Interviewer: The target is a DUF542 domain-containing protein from an Elusimicrobiota bacterium: MVNEKEEPTLELTVLETLERWPAARAVLVARGLDLCCGGVHPVGMAARAHGVDPEALLAELRSAASDGRV

The starting design is an 82-residue minibinder: SGRALKELEAYFKEARKEFKTDKEFGRWKFKKLVEMHREAGLMSKTSQRWAKEFLEKYGDDPELMLKQAKIALETLAEQLDN

Predicted starting complex, target first:
């Protein structure tokens, strides 16, 4: 694998996720994640802190990210 | 569309001139954007806590401060342009 960030994970930070997959911003906002302030936190931590199911969020993030492969 | 983004970007570009360093500007820009989110009613209780923690831990890191501020600016602009 030559691409270190080929799909979203719960361990990547919010900032890393947005840098690699800009489409993730709309997904995160729709789920109620406040993007002003939490960019250094892993996506899974951010989801739990906002009362969002991390696995459901991850599935949506991966779906949005895969649109860029076509 | 895109009007709020252009206006916010212009505001902060002009404001940069009042600061000697990227460190001072980055810290100020982040704090200003947090204030704008709060005044717009867009801040959760989690984000209020995270804003304080982020500033305390990373306030002297201009690269990270400016990266976080950029995302905050873009998100605020999107909410204002809807």
């Amino acid at each position: 694998m030559v691409n270190e960030k080929e799909e979203p994970t719960l361990e990547l930070t919010v900032l890393e996720t947005l840098e690699r997959w800009p489409a993730a911003r709309a997904v995160l906002v729709a789920r109620g994640l406040d993007l002003c302030c939490g960019g250094v936190h892993p996506v899974g931590m951010a989801a739990r802190a906002h009362g969002v199911d991390p696995e459901a969020l991850l599935a949506e993030l991966r779906s949005a990210a895969s649109d860029g492969r076509v | 569309s895109g009007r709020a983004l252009k206006e916010l970007e212009a505001y902060f570009k002009e404001a940069r001139k009042e600061f000697k360093t990227d460190k001072e500007f980055g810290r100020w820009k982040f704090k200003k954007l947090v204030e704008m989110h709060r005044e717009a009613g867009l801040m959760s209780k989690t984000s209020q806590r995270w804003a304080k923690e982020f500033l305390e831990k990373y306030g002297d890191d201009p690269e990270l401060m400016l990266k976080q501020a950029k995302i905050a600016l873009e998100t605020l602009a999107e909410q204002l342009d809807n």

Where do they meet?

Designer: On the target's loop from D34 to H41, and on nearby helical residues including L15, L18, E19, R25, A49 and H50. The binder mainly uses its third and fourth helices. All structures and binding outcomes here are computed, not measured.

Interviewer: The first step changes the binder's S to P at position 44. What does the serine do?

Designer: It sits in a loop, hydrogen bonding through its backbone to the target's D34. The variant is a poorer predicted binder. Proline only grazes the target's G32 and H50, and the binder's W50 loses contact with target C37. Proline's rigid backbone, lacking an amide hydrogen, may be responsible.

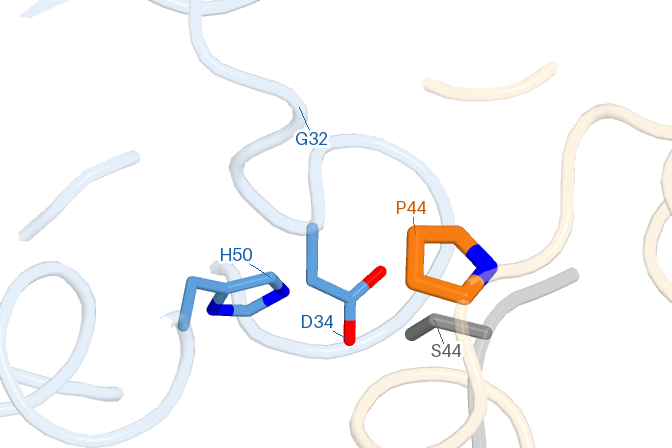
S to P at position 44 near target G32, D34 and H50, with the old side chain gray, the new one orange and target residues blue. Throughout, dashed lines are the polar contacts of just the one model drawn; the text counts only contacts that most of the models share.

Interviewer: Back on the starting design, what about A to F at position 72?

Designer: That alanine, in helix 4, rests against the target's C36. Phenylalanine makes a far poorer predicted binder, with no reliable placement on the target. The ring probably cannot fit so close to the loop.

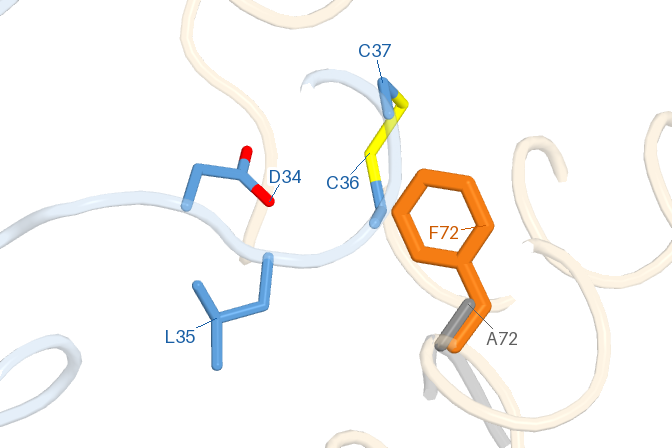
A to F at position 72, overlaid on the earlier pose, with target D34 to C37.

Interviewer: Next come M to A at position 43, I to F at 71 and E to D at 78.

Designer: The binder's loop residue M43 brushes target D34, C36 and C37. In helix 4, I71 packs against target L15, L18 and L35, and E78 forms a salt bridge with target R25. The result is a much poorer predicted binder that docks uncertainly. Crowding among the leucines or aspartate's shorter reach could contribute, but neither is tested alone.

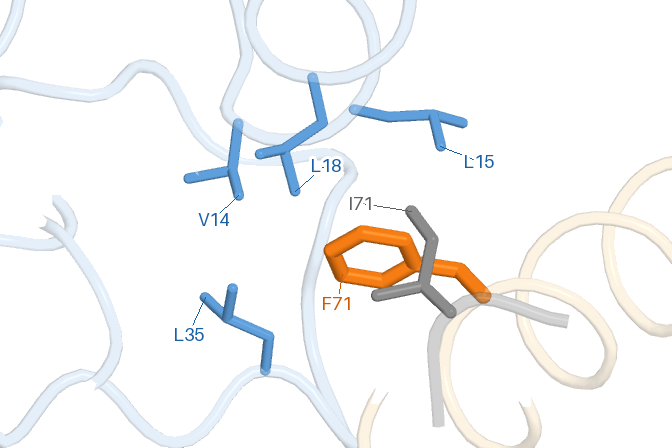
I to F at position 71, with target V14, L15, L18 and L35.

Interviewer: And Y to I at position 58, with L to F at 64?

Designer: Both original residues, in helices 3 and 4 respectively, lean on the target's V40. Together the changes give a far poorer predicted binder. Both replacements still touch V40, and F64 reaches target L15, but the binder's Q68 stops packing against target C36. Perhaps the new shapes shift the fit.

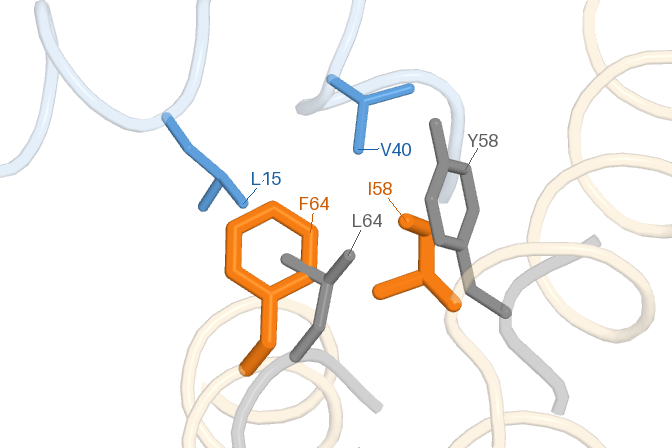
Y to I at position 58 and L to F at 64, with target L15 and V40.

Interviewer: What about L to F at position 42, with L to K at 64?

Designer: The binder's L42, in a loop, hardly reaches target D34, while L64 covers target V40. This is a much poorer predicted binder, and its position is unresolved. A charged lysine may suit that greasy spot badly, though the phenylalanine could also matter.

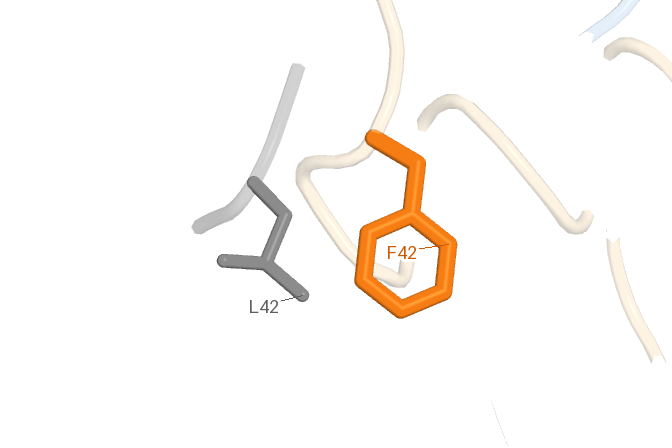
L to F at position 42, with no target residue near enough to draw.

Interviewer: Now H to R at position 37.

Designer: The histidine, in helix 2, lies against the target's C36. With arginine, the design is a better predicted binder and becomes the working design. R37 keeps that contact and adds a salt bridge to target D34, the likely benefit of a long, positive side chain. Elsewhere, the binder's E74 pairs with target R25, while I71 loses touch with target L15.

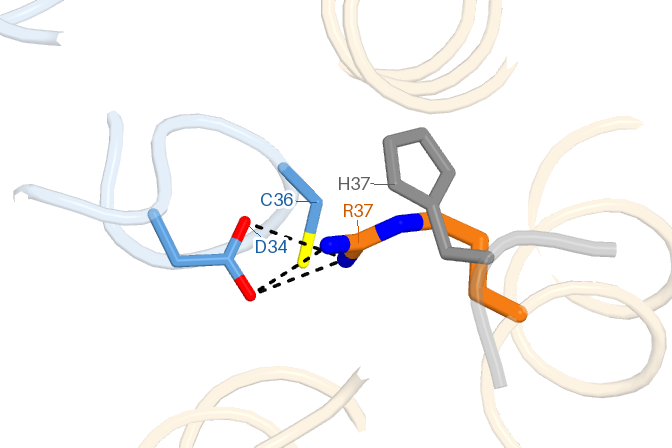
H to R at position 37, with target D34 and C36.

Interviewer: Then K to R at position 6, and T to D at 75?

Designer: K6, in helix 1, has no lasting target contact. T75, in helix 4, skims target R25, D34, L35 and C36. The pair yields a better predicted binder, so both carry forward. R6 remains out of contact, while D75 packs against target L35 but sits near the similarly charged D34. These contacts don't clearly explain the gain.

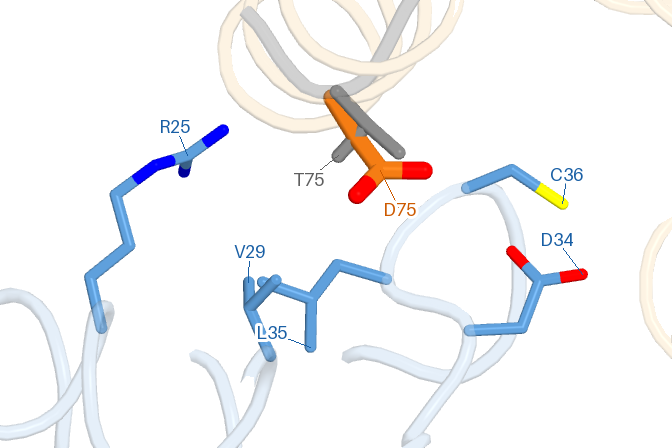
T to D at position 75, with target R25, V29, D34, L35 and C36.

Interviewer: How about S to A at position 47, W to E at 50 and F to L at 54?

Designer: All sit in helix 3. S47 hydrogen bonds to target D34, W50 spreads across target C37, G38, H41, A46, A49 and H50, and F54 meets target V40. A far poorer predicted binder results. L54 still meets V40, but A47 loses the hydrogen bond and E50 no longer reaches target A46, A49 or H50. Helix 4 also loses contacts with target R25 and L35. The missing ring and hydroxyl are both plausible causes.

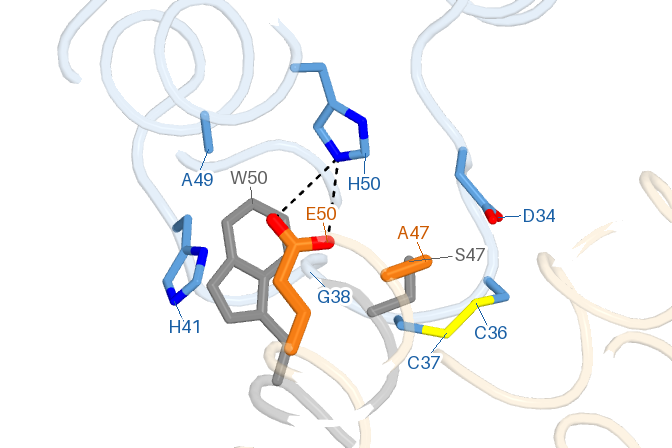
W to E at position 50 and S to A at 47, with target residues including D34, C37, H41, A49 and H50.

Interviewer: Suppose S to A at position 47 comes with I to V at 71.

Designer: The serine bonds to target D34, and the isoleucine now contacts target L18 and L35. That combination is a much poorer predicted binder, without a dependable pose. Removing the hydroxyl may be the problem, but this step cannot separate the changes.

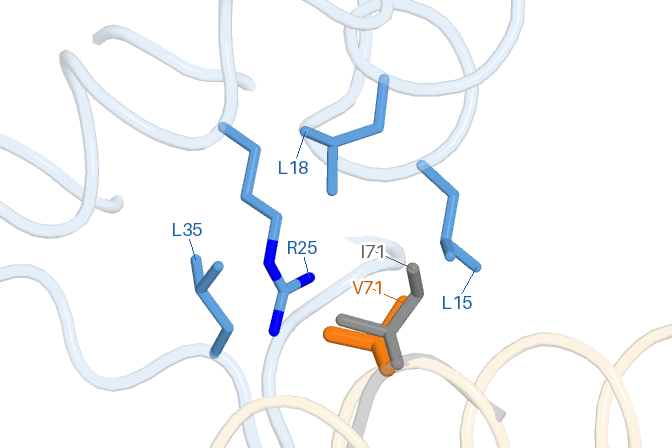
I to V at position 71, overlaid on the earlier pose, with target L15, L18, R25 and L35.

Interviewer: And A to L at position 72, with E to M at 78?

Designer: A72 adjoins target C36, and E78 pairs with target R25. The variant is a far poorer predicted binder. L72 still touches C36, while M78 trades the salt bridge for packing on target V29. As with phenylalanine, bulk at 72 may be unwelcome, although the lost charge could matter too.

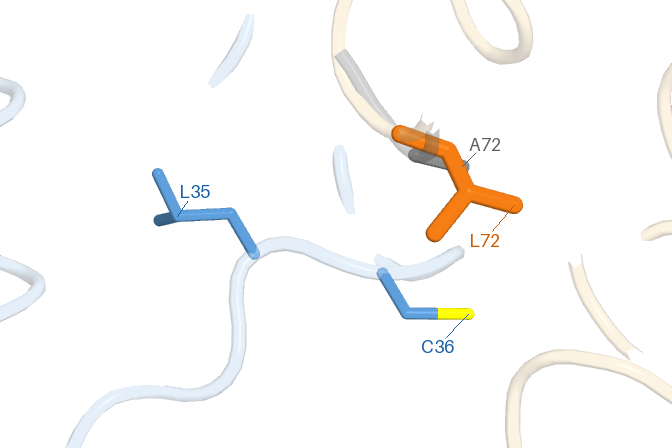
A to L at position 72, with target L35 and C36.

Interviewer: Next are E to D at position 24, I to V at 71 and E to R at 74.

Designer: E24, in helix 2, makes no steady target contact. I71 touches target L18 and L35, and E74, in helix 4, holds target R25 by a salt bridge and a backbone hydrogen bond. This is a better predicted binder, and all three changes join the working design. D24 stays clear of the target, V71 reaches L15 as well as L18 and L35, and R74 packs against R25 despite their shared charge. Closer packing may outweigh the repulsion, though no change can take sole credit. Valine's presence here also points suspicion at A47 in the earlier pairing.

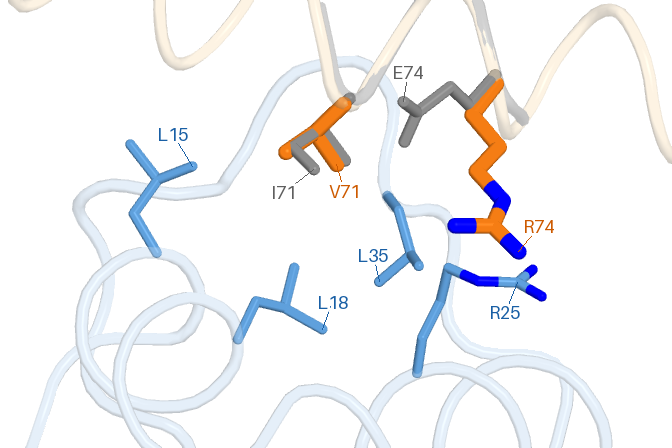
I to V at position 71 and E to R at 74, with target L15, L18, R25 and L35.

Interviewer: What about M to F at position 43, Q to R at 68 and D to N at 75?

Designer: M43 grazes target C36 and C37, and D75 rests on target L35. Q68, in helix 4, hydrogen bonds to the target's backbone at L35, C36 and G39. Out comes a much poorer predicted binder, with no trustworthy docking. Arginine probably cannot reproduce glutamine's bonding geometry, but the other changes may contribute.

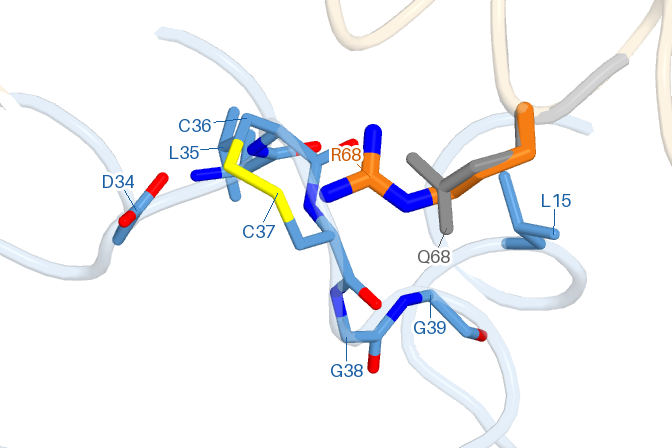
Q to R at position 68, overlaid on the earlier pose, with target L15 and D34 to G39.

Interviewer: And W to H at position 50, alone?

Designer: The tryptophan bridges the target's loop and the helix bearing A46 and A49. Histidine leaves a far poorer predicted binder that finds no convincing position. Like glutamate, it is smaller and more polar, suggesting this surface needs a broad hydrophobic ring.

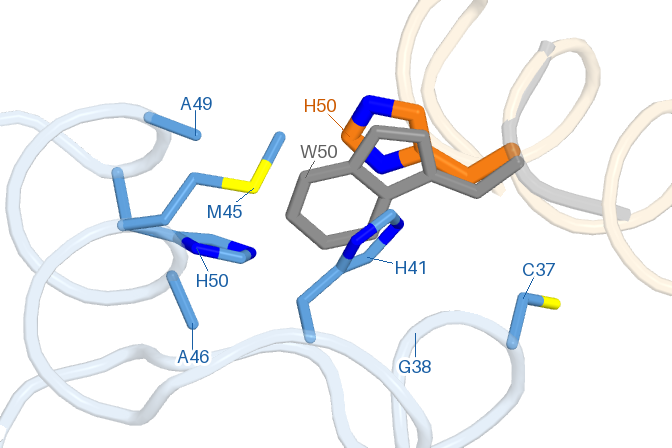
W to H at position 50, overlaid on the earlier pose, with target C37, G38, H41, M45, A46, A49 and H50.

Interviewer: Then Y to L at position 58, with R to Q at 74?

Designer: Y58 sits on target V40, and R74 on target R25. The design is a poorer predicted binder. L58 keeps its contact, while Q74 replaces packing with a backbone hydrogen bond to R25. Losing either the aromatic ring or arginine's packing could account for it.

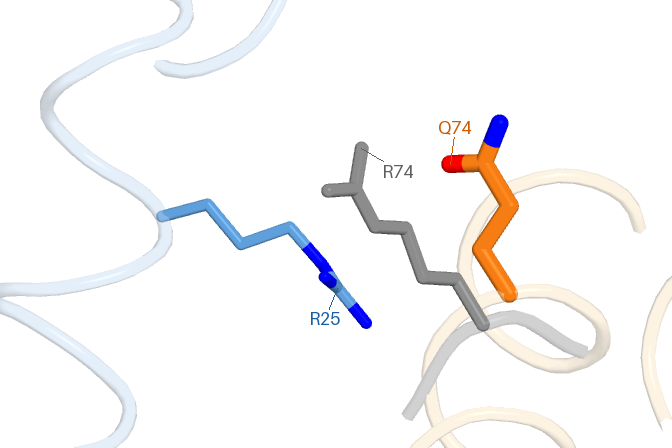
R to Q at position 74, with target R25.

Interviewer: How about R to H at position 37, S to R at 44 and S to V at 47?

Designer: All three originals face target D34: R37 forms a salt bridge, S47 a hydrogen bond, and S44 now only a glancing contact. These changes make a much poorer predicted binder whose placement is uncertain. Stripping D34 of both polar partners is a likely reason.

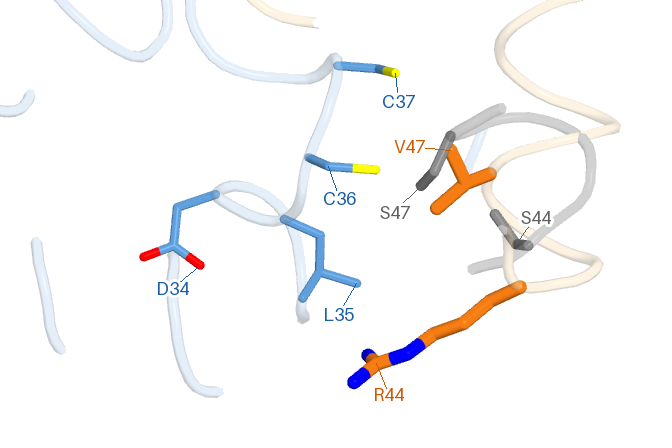
S to V at position 47 and S to R at 44, with target D34 to C37.

Interviewer: And R to K at position 74?

Designer: The arginine lies against target R25. Lysine gives a far poorer predicted binder and has no sustained target contact. Since the charge is unchanged, arginine's flat, stackable end may be what matters, though that hardly explains why the drop exceeds the one with glutamine.

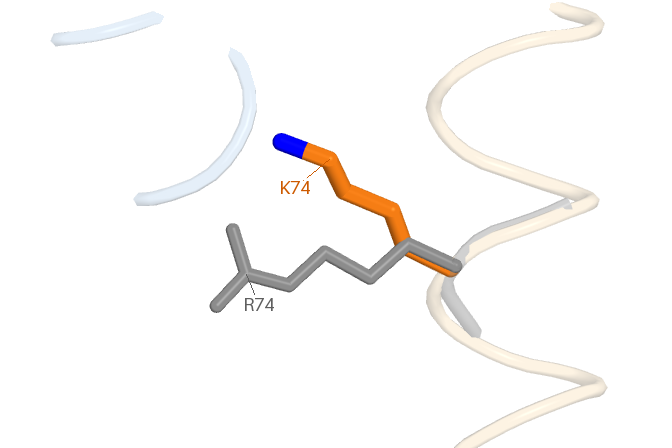
R to K at position 74, with the old binder overlaid on the new pose and no target residue near enough to draw.

Interviewer: Which design comes out best?

Designer: The working design with R6, D24, R37, V71, R74 and D75, a far better predicted binder than the start, with a confidently modelled interface: SGRALRELEAYFKEARKEFKTDKDFGRWKFKKLVEMRREAGLMSKTSQRWAKEFLEKYGDDPELMLKQAKVALRDLAEQLDN

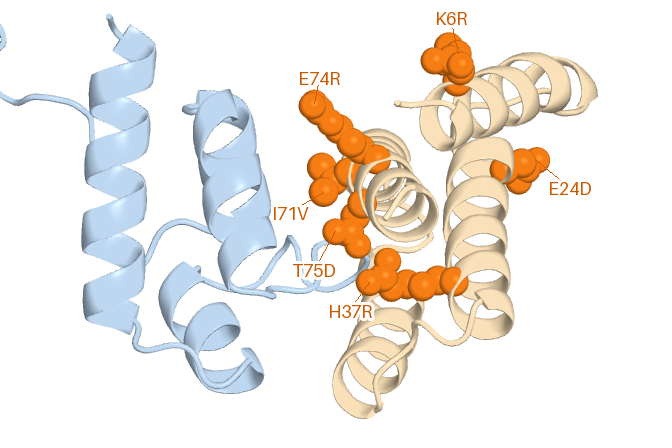
The final complex, with the target pale blue, the binder pale orange and changed side chains as orange spheres.

Interviewer: So what does this target want?

Designer: The predictions favor tryptophan at binder position 50, arginine at 37 beside target D34, small alanine at 72 against target C36, and arginine over lysine at 74 beside target R25.

Steps with combined changes suggest keeping S47 for target D34, Q68 for the loop's backbone and E78 for R25. They also support F54, Y58 and L64 around target V40, and a compact hydrophobic residue at 71 among the target's leucines. The predictions argue against proline at 44, bulk at 72, smaller polar residues at 50, and removing D34's polar partners.